# Side-chain replacements in a nanobody directed at a bacterial calcium-binding protein

The target was a bacterial calcium-binding protein with the sequence: MGNDGFRLFGSDIASTRTITDFSVADDRIDLARGIFSALPAIGALNAANFIIGTAAQDADDYLVYNSGGGELYYDADGNGAAAAVKVALLSAGLAMTSADFMVY

The starting binder was a 125-residue nanobody (VHH): QVQLVESGGGSVQAGGSLRLSCAASGYTSSIFAYGWFRQAPGKEREGVAALFPALKGTYYADSVKGRFTVSLDNAKNTVYLQMNSLKPEDTALYYCAATRSTSVLFNKTDDFDYWGQGTQVTVSA

Here is the predicted structure of the unmutated complex.
Amino acid sequence: MGNDGFRLFGSDIASTRTITDFSVADDRIDLARGIFSALPAIGALNAANFIIGTAAQDADDYLVYNSGGGELYYDADGNGAAAAVKVALLSAGLAMTSADFMVY
Amino acid sequence: QVQLVESGGGSVQAGGSLRLSCAASGYTSSIFAYGWFRQAPGKEREGVAALFPALKGTYYADSVKGRFTVSLDNAKNTVYLQMNSLKPEDTALYYCAATRSTSVLFNKTDDFDYWGQGTQVTVSA
Repeated sequence: MGNDGFRLFGSDIASTRTITDFSVADDRIDLARGIFSALPAIGALNAANFIIGTAAQDADDYLVYNSGGGELYYDADGNGAAAAVKVALLSAGLAMTSADFMVY
Repeated sequence: QVQLVESGGGSVQAGGSLRLSCAASGYTSSIFAYGWFRQAPGKEREGVAALFPALKGTYYADSVKGRFTVSLDNAKNTVYLQMNSLKPEDTALYYCAATRSTSVLFNKTDDFDYWGQGTQVTVSA
């Protein structure tokens, strides 16, 4: 466990899903693969599984960051019929990339 | 609201298996998380496993990873805890819990709104 990330829903030192001071340079969101089971691999989040937008565009867009409001969504079937679930609220306008996520 | 009823507890020798059931009734469609907790004599209640239906995901305490499996049968509204390779330290009263809140951690009892009465698991050496 080097630097601690923000672990969603697991046993975390920060329990909220509102992260008002998230820094793309310094911080990380940690995703337990068991909870986020659509994610295919442990390690850095695959760039193909992350988009910035209002909704998933492809079947493998599992993480969606809405830069307008700062919402982070998880969509287990990508652009399929199942509704995305808001799993965190960050600041708007962050330059988020897949590199800000770690699957463990 | 939501009622939770556990069953399946009992006594077993170390290395054995048990399967706990938690029958959920009432308005269950909006439950965000189901949890299994346990409390051994003289200890605080601790999180064991959680299941997140909308996320299709699960989470486990390190002490039970690889030995316990949580699952949900949506048709029966029943959550299961399959417990394999049981050890004497797994002896505890096991509780099923649930919440509609997305502000939940698997091991925080205060984050869960609905609780069963518990079922005893005893593992002898």

The site combined target loops bearing Phe9 to Asp12 and Ala32 to Ser37 with strand residues Tyr74 and Val85 to Leu89. Initially, all three of the binder's complementarity-determining regions (CDRs) converged on target Phe9. Residues are numbered sequentially along each chain, without an antibody numbering scheme.

All structures and binding effects described here were computed, and none was measured. In each round, a script made replacements in the best design so far, termed the incumbent.

## Round 1: K56D/T58S

In CDR2, the backbone of Lys56 hydrogen-bonded to target Ser37, and that of Thr58 to the backbone of target Gly34 and Ile35. With K56D/T58S, predicted affinity decreased sharply. The variant could not be placed reliably, and because both original contacts used the backbone, they did not explain the loss.

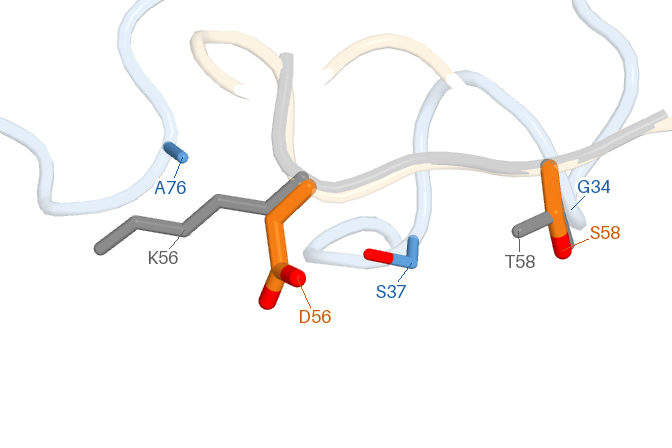
K56D/T58S overlaid on the incumbent's pose, with old side chains in gray, new ones in orange, and target Gly34, Ser37 and Ala76 in blue. Here and below, any dashes link polar atoms that lie close in one sampled model; the description keeps to bonds found in a majority of the models.

## Round 2: L105K/N107E

L105K/N107E put charges into CDR3, where Leu105 had rested against target Phe9 and Ser15, and Asn107 against Ser11. The pair was predicted to impair binding severely. No dependable complex emerged, although long, charged side chains may have been costly to bury here.

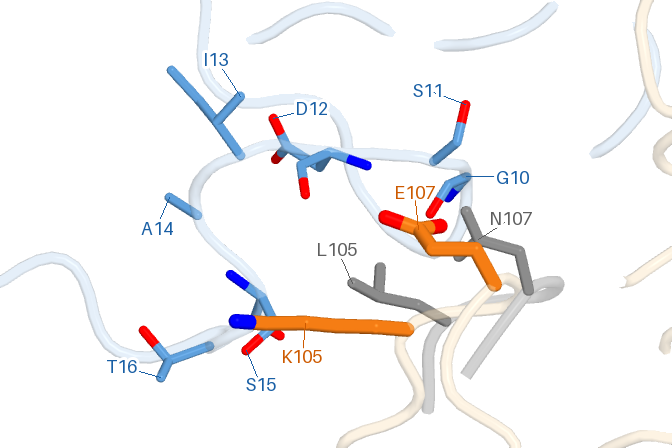
L105K/N107E overlaid on the incumbent's pose, beside target Gly10 to Thr16.

## Round 3: F32Y/F52Y

Phe32 in CDR1 and Phe52 in CDR2 both contacted target Phe9, with Phe52 also reaching Ile35. F32Y/F52Y, adding a hydroxyl to each ring, was expected to give a much weaker binder. Its contacts were uncertain, but a hydroxyl among nonpolar neighbours could lose water without gaining a partner.

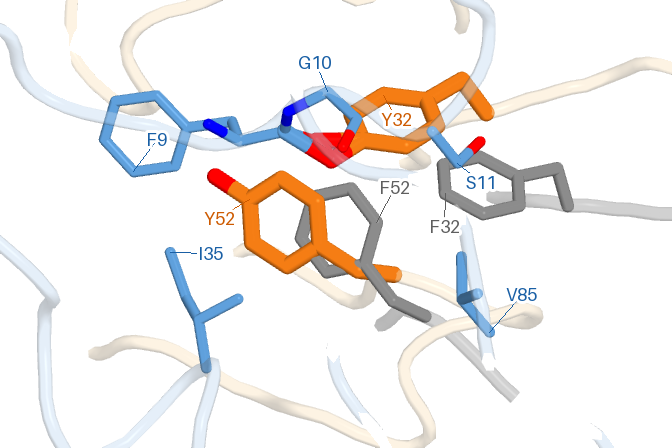
F32Y/F52Y near target Phe9, Ile35 and Val85.

## Round 4: L55F/G57A/S103E

In CDR2, Leu55 lay against target Phe9 and Val85, and Gly57 grazed Gly34 and Ile35; Ser103 in CDR3 just reached target Arg17. L55F/G57A/S103E greatly decreased predicted affinity. The binding geometry was unresolved, leaving crowding by the enlarged CDR2 residues as one possibility.

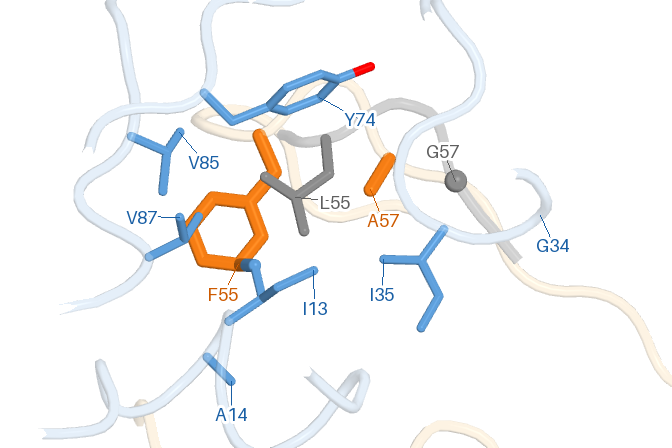
L55F/G57A with target Gly34, Ile35, Tyr74 and Val85.

## Round 5: Y59Q/V104T/L105N

Y59Q/V104T/L105N made its positions more polar. Tyr59 in CDR2 had covered target Gly10, Ala32 and Ile35, while binder Leu105 and, marginally, Val104 met target Phe9. A far weaker binder was expected. No trustworthy arrangement was found; loss of the Tyr59 ring may have contributed.

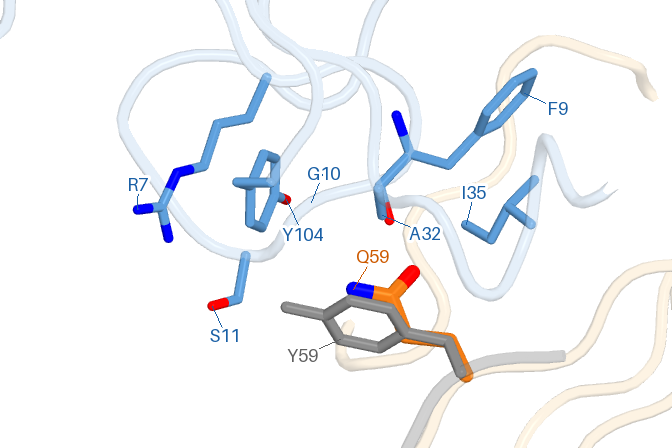
Y59Q among target Gly10, Ala32 and Ile35.

## Round 6: T58F/Y59L/V104I

T58F/Y59L/V104I altered Thr58 and Tyr59, both adjoining target Ile35, and enlarged Val104 at the edge of target Phe9. Predicted affinity decreased steeply. The new contacts could not be assigned, but reshaping this stretch of CDR2 might have disturbed its backbone pairing.

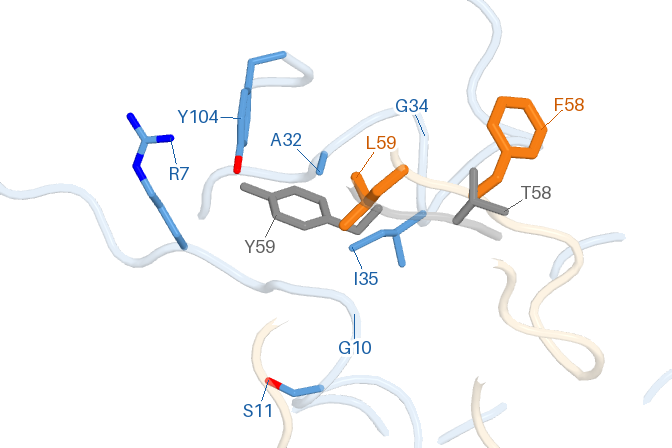
T58F/Y59L beside target Ala32, Gly34 and Ile35.

## Round 7: G57A/L105A

G57A/L105A added a methyl group near target Gly34 and shortened the leucine that touched target Phe9 and Ser15. It was predicted to impair binding greatly. Without a reliable structure, strain at the former glycine could not be distinguished from lost CDR3 contact.

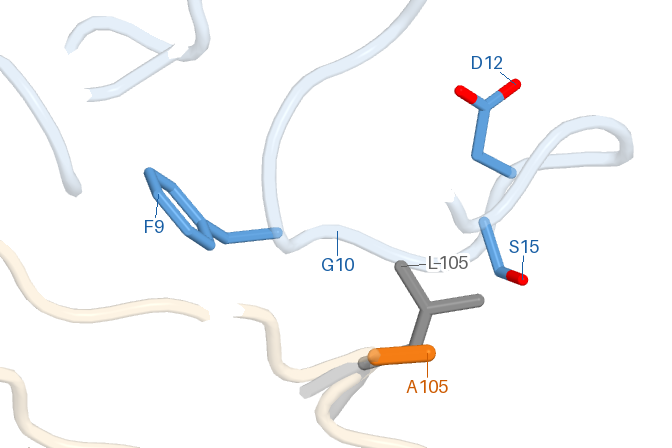
L105A overlaid on the incumbent's pose, near target Phe9, Asp12 and Ser15.

## Round 8: F52Y/T58S/F106M

Phe106 in CDR3 shared a backbone hydrogen bond with target Phe9 and leaned on Ser11. F52Y/T58S/F106M replaced it along with the CDR2 residues Phe52 and Thr58 beside target Ile35. Predicted affinity decreased. The complex was poorly defined, though a flexible methionine might support the backbone bond less well than a ring.

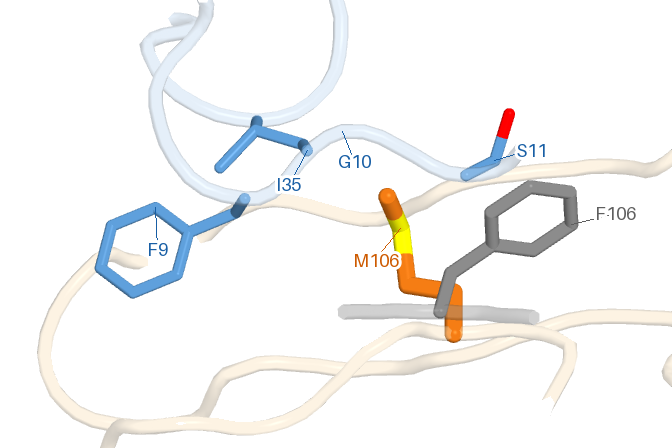
F106M beside target Phe9, Gly10 and Ser11.

## Round 9: L55F/V104L/N107D

L55F/V104L/N107D enlarged Leu55 and Val104 around target Phe9 and made Asn107, next to target Ser11, acidic. The variant was expected to bind far more weakly. Its placement was uncertain; sharing L55F with round 4 suggested, without proving, limited room at that position.

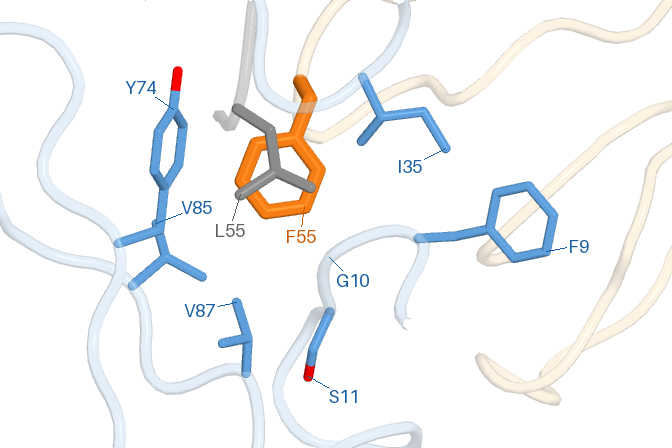
L55F among target Phe9, Tyr74, Val85 and Val87.

## Round 10: Y59W/T102Y

Y59W/T102Y enlarged Tyr59, against target Gly10, Ala32 and Ile35, and Thr102, a CDR3 residue that skimmed target Phe9 and Arg17. These replacements were predicted to impair binding. No clear contacts emerged, although the indole may have fitted poorly between the target loops.

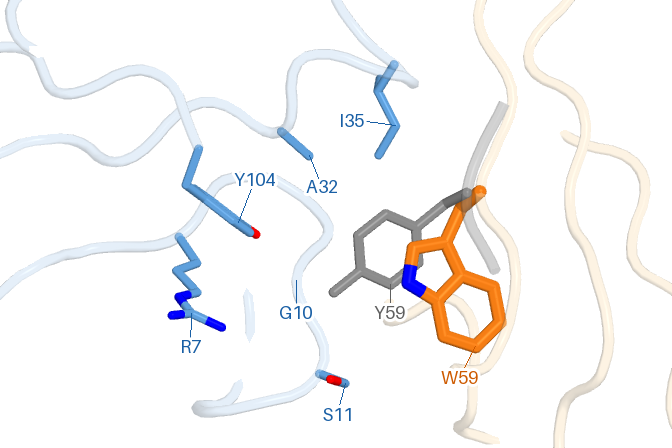
Y59W with target Gly10, Ala32, Ile35 and Tyr104.

## Round 11: Y59E/S103W

Y59E/S103W exchanged the same tyrosine for an acid, and Ser103, at the fringe of target Arg17, for tryptophan. A weaker binder was expected. The geometry remained unsettled, but glutamate would plausibly be a poor partner for target Ala32 and Ile35. The starting design was still the incumbent.

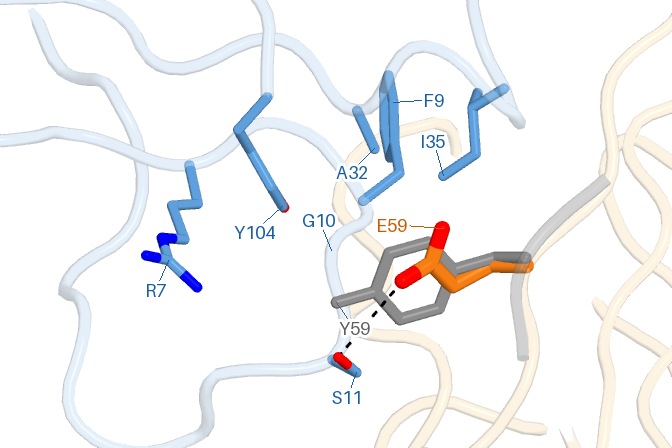
Y59E near target Arg7, Ala32 and Ile35.

## Round 12: A54R/N107D

Ala54 in CDR2 made only glancing contact with target Val85, while binder Asn107 rested on target Ser11. With A54R/N107D, predicted affinity increased, and the variant became the incumbent.

Arg54 lay against Val85, and Asp107 added a hydrogen bond to Ser11. Arginine's long aliphatic stem can cover a valine, and a carboxylate readily accepts a bond from serine, so either could have helped. N107D had also appeared in round 9, which pointed to its companions as the likelier cause of that loss.

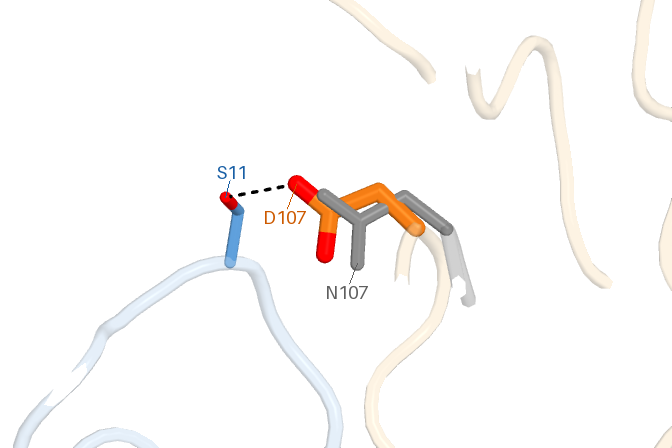
N107D beside target Ser11.

## Round 13: F52Y/T58V/Y59F

Binder Phe52, Thr58 and Tyr59 all met target Ile35, and Tyr59 now also reached target Tyr104. F52Y/T58V/Y59F added a hydroxyl to the first and removed those of the others. Predicted affinity decreased markedly. No credible complex was obtained, but the result suggested that hydroxyl placement in CDR2 mattered.

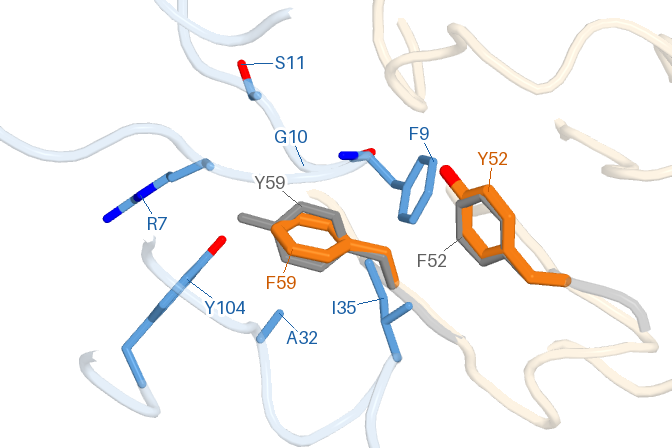
F52Y/Y59F overlaid on the incumbent's pose, with target Arg7, Phe9, Ile35 and Tyr104.

## Round 14: T58K/L105P

T58K/L105P replaced the threonine paired with target Gly34 and Ile35 and the leucine against target Phe9 and Ser15. It was predicted to impair binding severely. The contacts were indeterminate; proline may have distorted the backbone leading into binder Phe106.

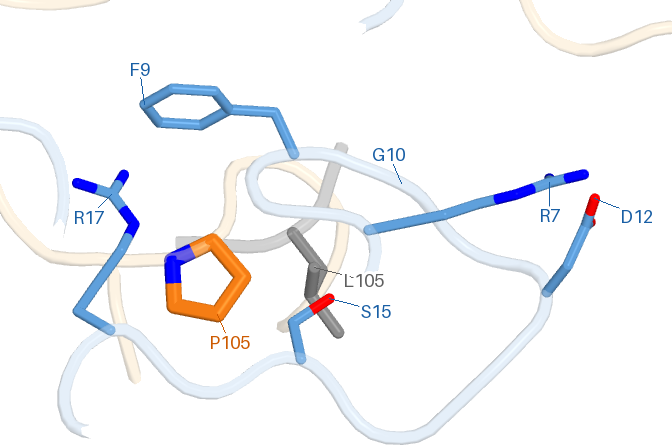
L105P near target Phe9, Asp12 and Ser15.

## Round 15: L55W/D107Q

Binder Leu55 contacted target Phe9 and Val85, and Asp107 hydrogen-bonded to target Ser11. L55W/D107Q was expected to be a much weaker binder. It could not be positioned with confidence, but the loss was consistent with crowding at position 55, removal of the carboxylate, or both.

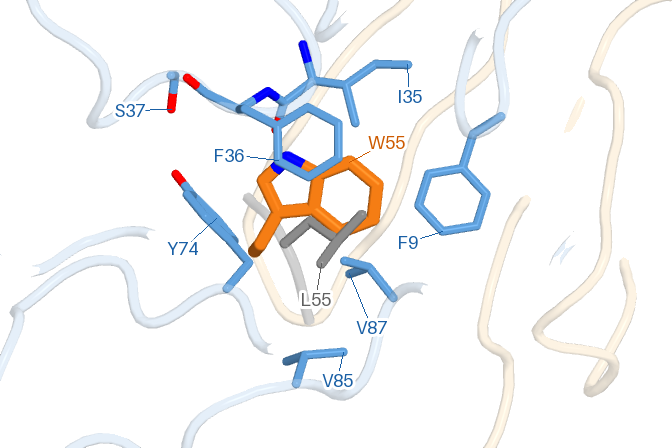
L55W overlaid on the incumbent's pose, among target Phe9, Tyr74, Val85 and Val87.

## Round 16: R54T/F106V

R54T/F106V shortened Arg54, on target Val85, and Phe106, which bonded to the backbone of target Phe9 and covered Gly10 and Ser11. Predicted affinity decreased.

Thr54 scarcely reached Val85, and the backbone bond of Val106 moved to Gly10. Binder Tyr59 left target Gly10 and Ala32 and formed a hydrogen bond to Ser11, while Asp107 lost its own. The smaller residues appeared to have shifted the wider interface.

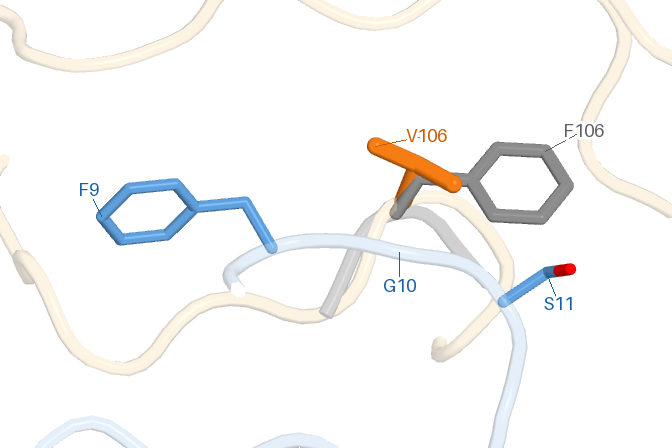
F106V beside target Phe9, Gly10 and Ser11.

## Round 17: F52G/T58I/D107R

F52G/T58I/D107R removed the ring touching target Phe9 and Ile35, replaced the backbone-paired Thr58, and reversed the charge beside target Ser11. A large decrease in predicted affinity followed. No reliable geometry was available, though a cavity in place of Phe52 was a plausible contributor.

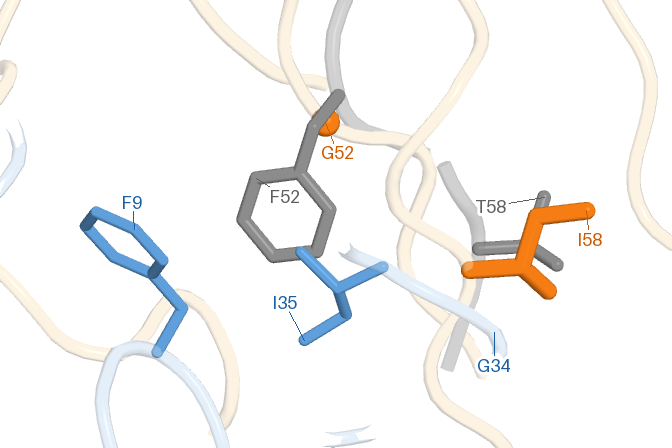
F52G/T58I overlaid on the incumbent's pose, with target Phe9, Gly34 and Ile35.

## Round 18: T102F/K108H

In the incumbent's CDR3, Thr102 hydrogen-bonded to target Arg17 through backbone and side chain, whereas Lys108 had no lasting target contact. T102F/K108H was predicted to improve binding and was carried forward.

Phe102 lay along target Lys86, Val87 and Ala88. His108 brushed target Asp12, which Leu105 now also contacted, and binder Lys56 lost its bond to target Ser37. Covering the strand with a ring may have outweighed the lost hydrogen bonds, although neither replacement was tested alone.

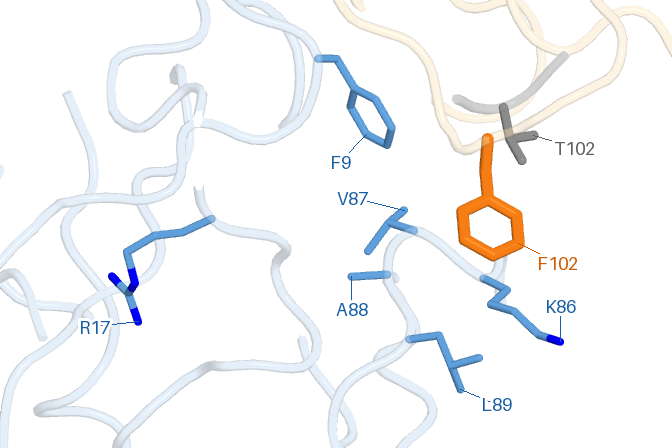
T102F with target Arg17, Lys86, Val87 and Ala88.

## Round 19: S103F/V104M/L105H

Binder Ser103 now lacked a persistent partner, Val104 touched target Phe9, and Leu105 touched both Phe9 and Asp12. S103F/V104M/L105H was expected to be a stronger binder and became the incumbent.

Phe103 reached target Leu89, and Met104 stayed on Phe9. His105 retained only Asp12, while binder Phe102 gained contact with Phe9. Wider nonpolar coverage and a polar neighbour for the aspartate offered a likely explanation, but the contributions could not be separated.

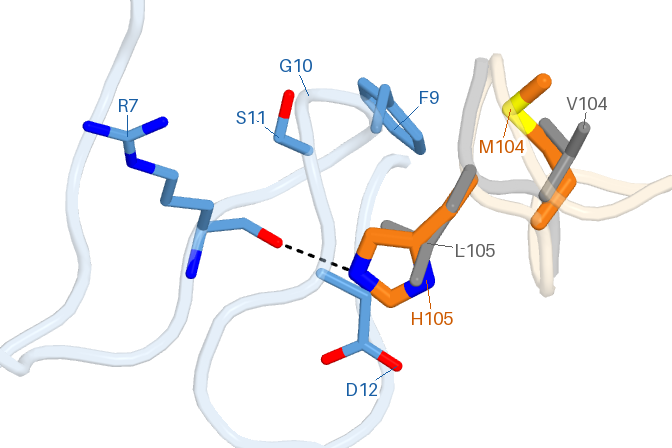
V104M/L105H near target Phe9 and Asp12.

## The resulting design: A54R/T102F/S103F/V104M/L105H/N107D/K108H

The best design combined the replacements of rounds 12, 18 and 19: QVQLVESGGGSVQAGGSLRLSCAASGYTSSIFAYGWFRQAPGKEREGVAALFPRLKGTYYADSVKGRFTVSLDNAKNTVYLQMNSLKPEDTALYYCAATRSFFMHFDHTDDFDYWGQGTQVTVSA

Its predicted affinity was far higher than that of the starting design, and its interface was modelled with confidence. Binder Arg54 hydrogen-bonded to the backbone of target Ala84, His108 to target Asp12, and Tyr59 to target Arg7 and the Ser11 backbone. The earlier bond from Asp107 to Ser11 was no longer evident.

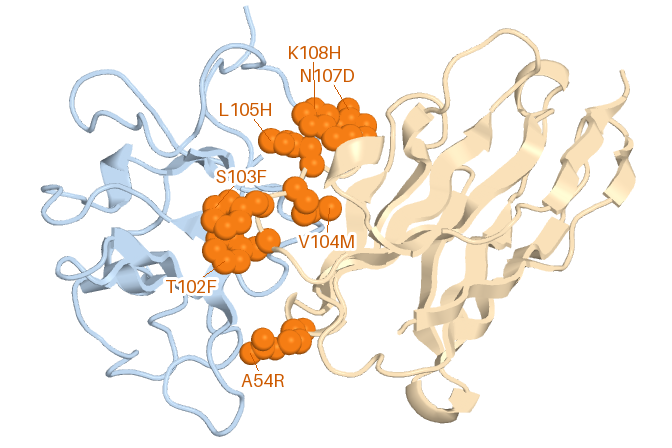
The final complex, with the target pale blue, the binder pale orange and side chains differing from the start as orange spheres.

## What the target wants from a binder

The predictions favored a nonpolar enclosure of target Phe9, supplied by binder Phe32, Phe52, Leu55, Phe102 and Met104. Flanking it, they favored retaining Thr58 and Phe106 with their backbone hydrogen bonds, and Tyr59 with both ring and hydroxyl. Gains accompanied changes at the periphery: a long side chain at position 54 over target Val85, aromatic rings at 102 and 103 along target Lys86 to Leu89, aspartate at 107, and histidines at 105 and 108 beside target Asp12.

The predictions disfavored variants with hydroxyls added at binder positions 32 or 52, aromatic bulk at 55, alanine at 57, or any tested replacement at 52, 58, 59 or 106. At position 105, lysine, asparagine, alanine and proline all accompanied losses. Because every round combined replacements, these preferences for individual positions remain inferences.